# Side-chain swaps in a minibinder against RsmD

The binder covered a patch of RsmD, a 16S rRNA (guanine(966)-N(2))-methyltransferase from Clostridia. That surface consisted mostly of helix, edged by a short strand and loops, and it mixed aromatic side chains with charged ones. Every structure and outcome described here was computed, and none rests on a binding measurement.

Target sequence: MIAGSARGIPLMTPRGSSTRPTGDKVKEALFSILTPRLPEANFLDLFAGTGQIGLEAASRDAGQVVLIESAPQCLQVIRENIIKTRLADKVALMSVDVFWAVHKLRHNGRKFDIIFLDPPYNRAYATLNRLADDLQALLAPAGLLVLEHDAKEATQPFVTNLKLSRSCQYGASMLSFYQL

Starting binder, 64 residues: SEEKDRVEDRLLPALGELFDDGDDSDERLGEAQAYVNIIKAGVAAAQNPEELEAVYQKIKAALQ

Predicted structure:
């Protein structure tokens, strides 16, 4: 954890994983950009993995954070990380398939100020295209959608009402920012 | 495949209706995930568009 109420708390990772130096650099750059939007923000972390992004947002005064993850090895890790960081009051885990989760959140009338997703490699644009209608409906009018993807991932034609407003490359990773 | 993804996405409204009861507990979400697993398995097993449409109609009826 880089900053906020859980600063300095190490997060658990699935067995066999190692901490990536570029991952920490990307996380710091992301939150440097997000800082003005974070206080009391509703935050959605799709493909949450260890929960590192959503938990950092909650630690930095986000209002409510929803983590979506379905992989069993990640779910165990996320639950332990929520306990370690003492962020359970701010963080909700949806332990279901991401495509169904966004549909359910939309059906419930949910809105998010920040939506973050880090889909499987080589599928970031395809995944965003498949989710686009639901994510557009979930995004607050002044909200920001952030896609983390490999800088080498081939660009596909993208059809959505979401507009690309910023792209930033950090080594092998890229952050792409979309707005309504 | 893209066609199989579309069939899965067509079934989401019916799944949403079935689980539109205000219960967001981990147990209730696990029940919904079990249906998602059935949908994915049925769609993956289809070998042609006719089978895929039959799977869609069968699952859609079961979710009502």
């Amino acid at each position: 954890m880089i900053a906020g109420s859980a600063r300095g708390i190490p997060l658990m990772t699935p067995r066999g994983s190692s901490t990536r130096p570029t991952g920490d650099k990307v996380k710091e750059a992301l939150f440097s950009i997000l800082t003005p939007r974070l206080p009391e923000a509703n935050f959605l972390d799709l493909f949450a993995g260890t929960g590192q992004i959503g938990l950092e947002a909650a630690s930095r005064d986000a209002g409510q954070v929803v983590l979506i993850e379905s992989a069993p090895q990640c779910l165990q890790v996320i639950r332990e990380n929520i306990i370690k960081t003492r962020l359970a009051d701010k963080v909700a885990l949806m332990s279901v398939d991401v495509f169904w989760a966004v549909h359910k959140l939309r059906h419930n009338g949910r809105k998010f100020d920040i939506i973050f997703l880090d889909p499987p490699y080589n599928r970031a644009y395809a995944t965003l295209n498949r989710l686009a209608d639901d994510l557009q409906a979930l995004l607050a009018p002044a909200g920001l959608l952030v896609l983390e993807h490999d800088a080498k991932e081939a660009t596909q034609p993208f059809v959505t009402n979401l507009k690309l407003s910023r792209s930033c490359q950090y080594g092998a990773s890229m952050l792409s920012f979309y707005q309504l | 495949s893209e066609e199989k993804d579309r069939v899965e996405d067509r079934l989401l409204p019916a799944l949403g209706e079935l689980f539109d009861d205000g219960d967001d507990s981990d147990e209730r979400l696990g029940e919904a995930q079990a249906y998602v697993n059935i949908i994915k398995a049925g769609v993956a097993a289809a070998q042609n568009p006719e089978e895929l449409e039959a799977v869609y109609q069968k699952i859609k009826a079961a979710l009502q």

In the starting model, the binder's first helix ran from the target's Arg130 across Phe99, Trp100 and His103. The following loop reached the target's His107 and Lys104, and the second helix lay over Val96, Asp97 and Trp100. A script chose each swap and applied it to the running best, the most favorably predicted design up to that step.

## Step 1: aspartate 5 to methionine

Predicted binding after swapping aspartate 5 to methionine was worse than that of the running best, the starting design. Near the beginning of the first helix, the binder's Asp5 had rested against the target's Arg130 and formed a salt bridge with it. With methionine, the binder could not be placed reliably, so no new contacts could be read. Methionine has no charge and hydrogen-bonds poorly, which probably made it a weak partner for arginine. The swap was dropped.

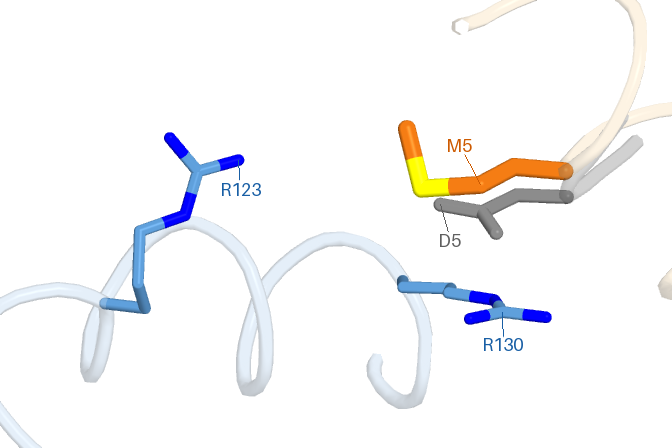
Aspartate 5 to methionine near the target's Arg123 and Arg130, with the old side chain in gray, the new one in orange and target residues in blue. The close-ups each come from a single predicted structure, whose polar contacts are dashed; only those that persist from model to model count as bonds in the text.

## Step 2: glutamine 33 to lysine

Set against the running best, glutamine 33 to lysine computed as negative for binding. The binder's Gln33, in the second helix, had touched the target's Val96 and hydrogen-bonded to the backbone of Asp97. The lysine variant gave no trustworthy model of the complex. A glutamine amide can both donate and accept hydrogen bonds, whereas lysine only donates and is costly to shield from water, so it may have suited this backbone site poorly. Gln33 stayed.

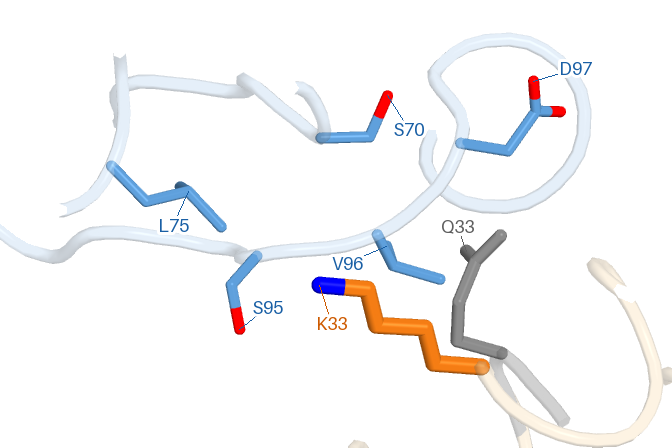
Glutamine 33 to lysine, shown with the target's Ser95, Val96 and Asp97.

## Step 3: aspartate 9 to glutamine

Changing aspartate 9 to glutamine was predicted to weaken binding. The binder's Asp9, one helical turn beyond Asp5, had also leaned on the target's Arg130 and paired with its charge. With glutamine, the binder's position became uncertain. The swap removed a negative charge and lengthened the side chain, and either change could have disturbed the pairing. The starting design remained the running best.

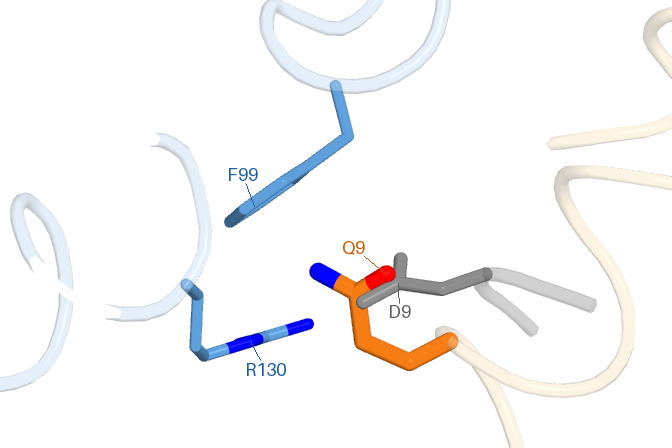
Aspartate 9 to glutamine beside the target's Phe99 and Arg130.

## Step 4: leucine 12 to phenylalanine

Expected affinity with leucine 12 to phenylalanine was an improvement over the running best. The binder's Leu12, in the first helix, had lain against the target's Phe99 and Trp100. Phenylalanine kept both partners, reached His103 as well, and gained a backbone hydrogen bond to Trp100. Elsewhere, the binder's Lys40 settled against the target's Asp97. A broad, flat ring probably covered this aromatic cluster more fully than leucine could. Phe12 was carried forward.

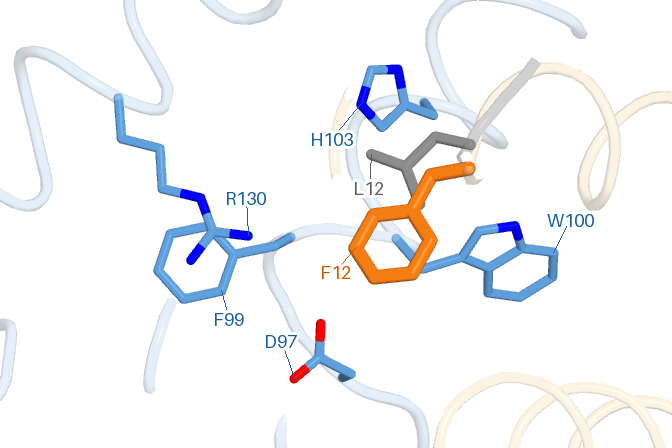
Leucine 12 to phenylalanine among the target's Phe99, Trp100 and His103.

## Step 5: glycine 16 to valine

After glycine 16 to valine, modelled binding was far better than that of the running best. Lacking a side chain, the binder's Gly16 had only grazed the target's Trp100. Valine reached from the first helix to Trp100, His103, Lys104 and His107, apparently filling an empty space with nonpolar surface. The gain came even though the binder's Asp9 lost its close fit against the target's Arg130 and the binder's Phe19 drew away from Trp100. Val16 joined Phe12 in the running best.

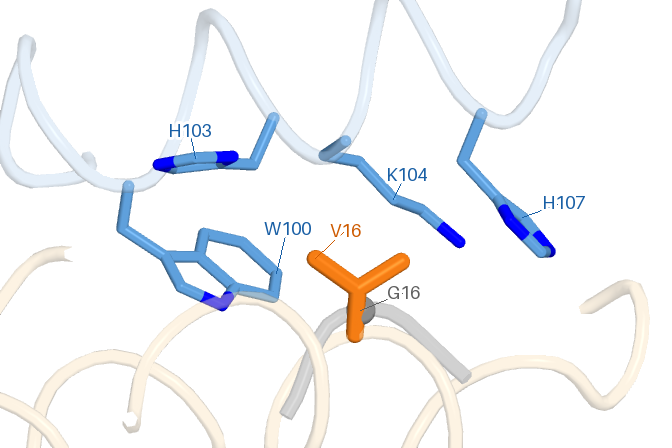
Glycine 16 to valine, facing the target's Trp100, His103, Lys104 and His107.

## Step 6: phenylalanine 12 to valine

The computed effect of phenylalanine 12 to valine, relative to the running best, was negative for binding. Valine still touched the target's His103 but gave up Phe99, Trp100 and the backbone hydrogen bond. The binder's Lys40 also loosened against the target's Asp97. The Asp9 and Phe19 contacts lost in step 5 returned, without making up the difference. Valine was evidently too short to span the aromatic cluster from here, and Phe12 was retained.

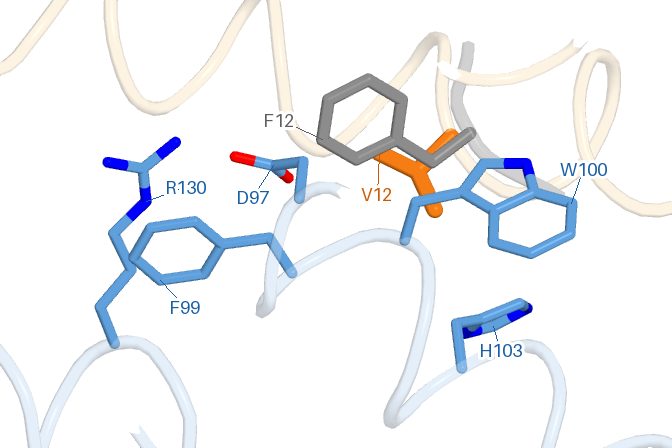
Phenylalanine 12 to valine, with the target's Phe99, Trp100 and His103.

## Step 7: lysine 40 to asparagine

Swapping lysine 40 to asparagine weakened predicted binding severely. From the second helix, the binder's Lys40 had lain against the target's Asp97 in a salt bridge, while also sitting near the like charge of Arg130. No dependable arrangement emerged for the variant. Shorter and neutral, asparagine could not form that bridge, which probably mattered more than any relief from repulsion. Lys40 stayed.

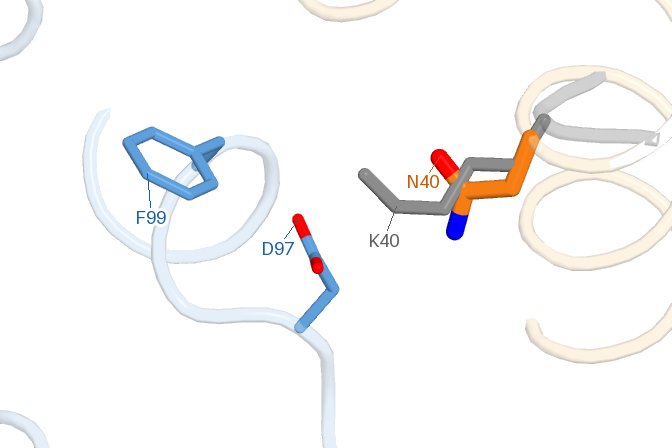
Lysine 40 to asparagine near the target's Asp97 and Phe99, with the variant laid onto the earlier design's pose.

## Step 8: glutamate 8 to phenylalanine

For glutamate 8 to phenylalanine, expected affinity showed a steep decline from the running best. The binder's Glu8 had formed a salt bridge with the target's Arg130, alongside Asp5 and Asp9 in the first helix. The phenylalanine variant could not be positioned with confidence. Although aromatic rings can stack against arginine, this site seemed to favor the charge pair, and the ring's bulk may have added to the cost. The swap was discarded.

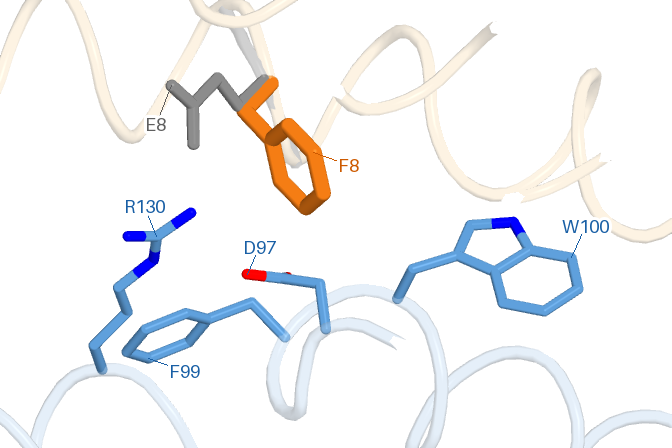
Glutamate 8 to phenylalanine near the target's Phe99, Trp100 and Arg130, with the variant superimposed on the earlier design's pose.

## Step 9: aspartate 24 to leucine

Binding after aspartate 24 to leucine was predicted to be better than that of the running best. The binder's Asp24, in the loop, had made a salt bridge with the target's Lys104. Leucine instead nestled against both Lys104 and Trp100. The binder's Phe19 regained contact with Trp100, and the backbone of its Gly22 formed hydrogen bonds to the target's Lys104 and Asn108.

Lysine has a long hydrocarbon stem that can pair with a nonpolar neighbor. That contact and the better-seated loop plausibly outweighed the lost salt bridge. Leu24 was carried forward with Phe12 and Val16.

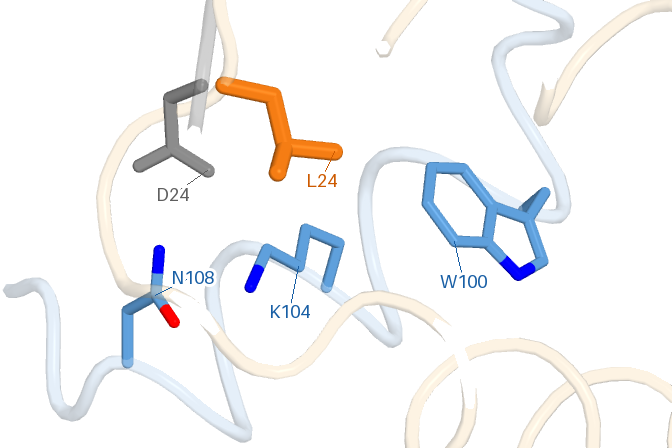
Aspartate 24 to leucine beside the target's Trp100, Lys104 and Asn108.

## Step 10: aspartate 20 to glutamate

Compared with the running best, aspartate 20 to glutamate computed as essentially flat for binding. The binder's loop residue Asp20 had rested against the target's His107, and glutamate did the same. The charge was preserved, and the extra methylene found no new partner. The running best kept Asp20.

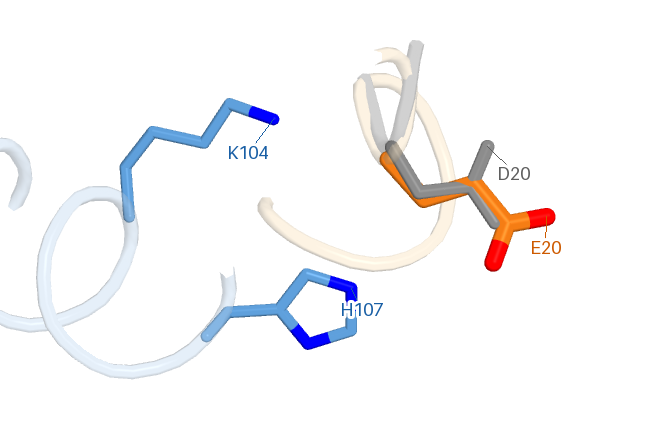
Aspartate 20 to glutamate near the target's Lys104 and His107.

## Step 11: aspartate 20 to tyrosine

Replacing aspartate 20 with tyrosine was modelled to weaken binding greatly. Tyrosine still touched the target's His107, but losses appeared elsewhere. The binder's Phe12 lost its backbone hydrogen bond to the target's Trp100, Phe19 came away from that same ring, and Gly22 lost its backbone hydrogen bond to the target's Asn108. Since glutamate had been tolerated, the ring's bulk or the missing charge may have unsettled the loop and neighboring helix. The swap was not kept.

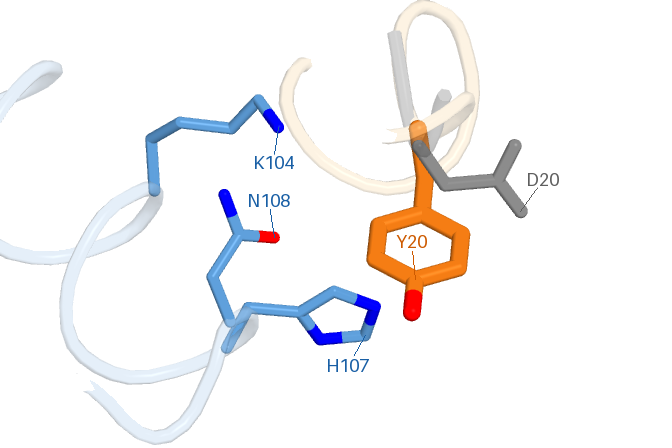
Aspartate 20 to tyrosine, shown with the target's Lys104, His107 and Asn108.

## Step 12: aspartate 5 to asparagine

Predicted affinity with aspartate 5 to asparagine showed no real departure from the running best. Asparagine stayed against the target's Arg130 and replaced the salt bridge with a hydrogen bond. Together with the methionine result, obtained on an earlier design, this suggested that a compact polar partner mattered more here than the charge itself. Asp5 remained in the running best.

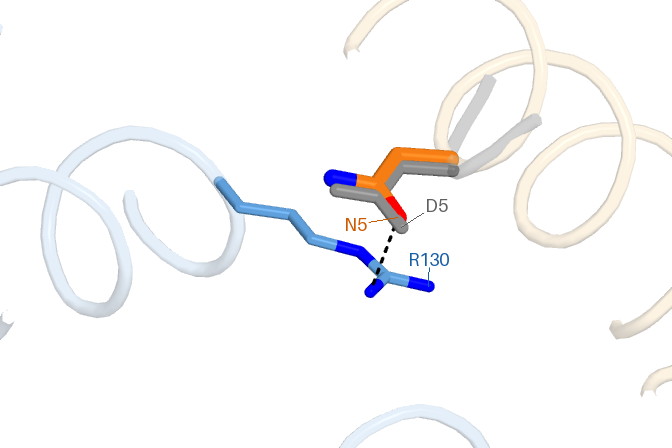
Aspartate 5 to asparagine next to the target's Arg130.

## Step 13: phenylalanine 19 to tyrosine

With phenylalanine 19 to tyrosine, computed binding was on par with that of the running best. Both rings reached from the binder's loop to the target's Trp100, and both residues hydrogen-bonded to Lys104 through their backbone. The binder's Asp21 gained a backbone hydrogen bond to Lys104, with no clear benefit. The shared ring seemed to do the work, with the hydroxyl merely tolerated. Phe19 was retained.

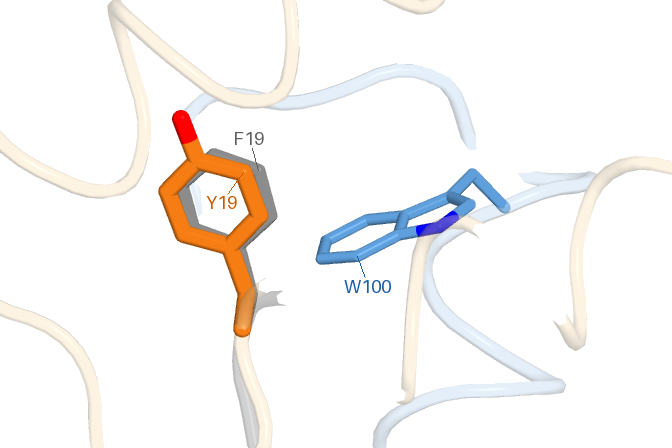
Phenylalanine 19 to tyrosine beside the target's Trp100.

## Step 14: phenylalanine 12 to arginine

Against the running best, the computed outcome of phenylalanine 12 to arginine was strongly negative for binding. Arginine still reached the target's Phe99, Trp100 and His103, and it hydrogen-bonded to the backbone of Phe99. However, it brought a positive charge close to the target's Arg130, and the backbone hydrogen bond to Trp100 disappeared, as did the one from the binder's Gly22 to the target's Asn108. Reach alone was apparently insufficient, with repulsion and partial burial of a charge the likely costs. Phe12 stayed.

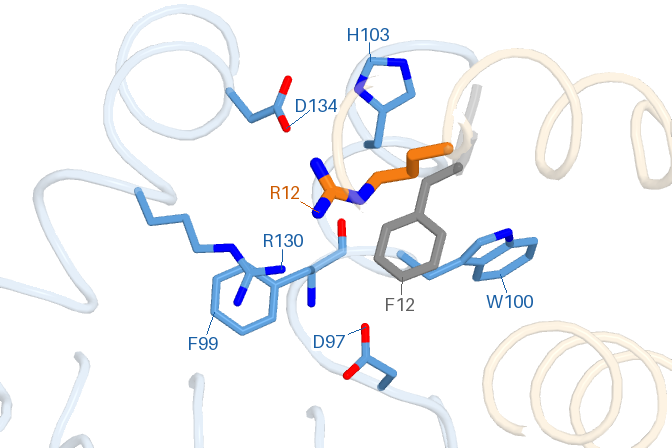
Phenylalanine 12 to arginine among the target's Phe99, Trp100, His103 and Arg130.

## Step 15: valine 36 to tryptophan

The swap of valine 36 to tryptophan was expected to weaken binding sharply. The binder's Val36, in the second helix, had fitted against the target's Asp97 and Trp100. Tryptophan kept both and added a hydrogen bond to Asp97, but the binder shifted on the target.

The binder's Asp5 and Asp26 gained salt bridges to the target's Arg123 and Lys104, respectively, and its Asp20 hydrogen-bonded to His103. Meanwhile, the binder's Phe12 and Pro13 left His103, and Phe12 lost its backbone hydrogen bond to Trp100. The large ring probably pushed the binder out of a close fit that new polar contacts could not replace. The swap was rejected.

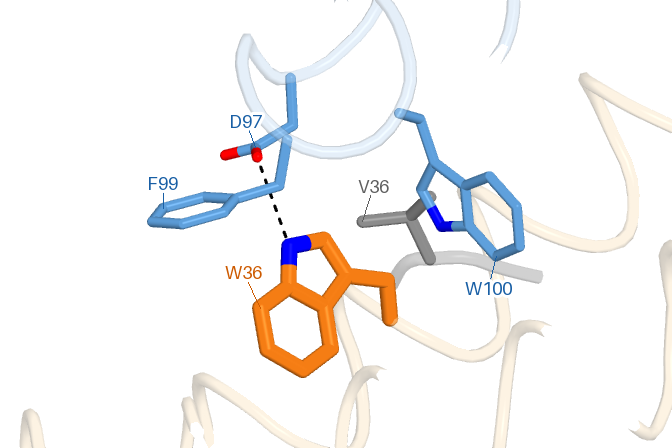
Valine 36 to tryptophan, with the target's Asp97, Phe99 and Trp100.

## The final design

The best design overall came from step 9 and carried leucine 12 to phenylalanine, glycine 16 to valine and aspartate 24 to leucine. Its predicted binding was far better than that of the start, and its interface was modelled with confidence.

Final binder sequence: SEEKDRVEDRLFPALVELFDDGDLSDERLGEAQAYVNIIKAGVAAAQNPEELEAVYQKIKAALQ

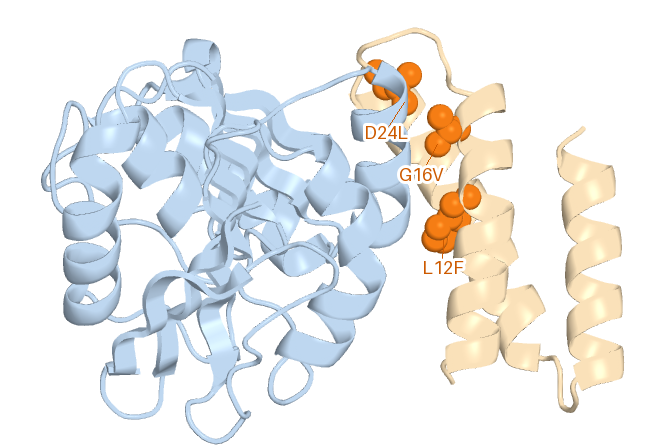
The whole final complex, with the target in pale blue, the binder in pale orange and the side chains that differ from the start as orange spheres.

## What the predictions favored on this target

The predictions favored close nonpolar coverage of the target's Trp100 and its neighbors. On the binder, that meant an aromatic ring at position 12, valine rather than glycine at 16, leucine at 24 and a compact valine at 36. Either phenylalanine or tyrosine served at 19. The binder's Pro13, Leu15, Leu29 and Ala32 also lined the interface but were never varied.

Around that core, the models favored specific polar partners. The target's Arg130 was best met by acids at binder positions 8 and 9, with aspartate or asparagine at 5. The target's Asp97 was served by the binder's Gln33 at its backbone and Lys40 at its charge. Either acid suited binder position 20, beside the target's His107.

The changes to avoid, by these predictions, were a short or positively charged side chain at 12, bulky rings at 8, 20 or 36, methionine at 5, lysine at 33, and loss of the charge at 9 or 40. Salt bridges had to be judged individually, since the one at position 24 was worth trading for nonpolar contact.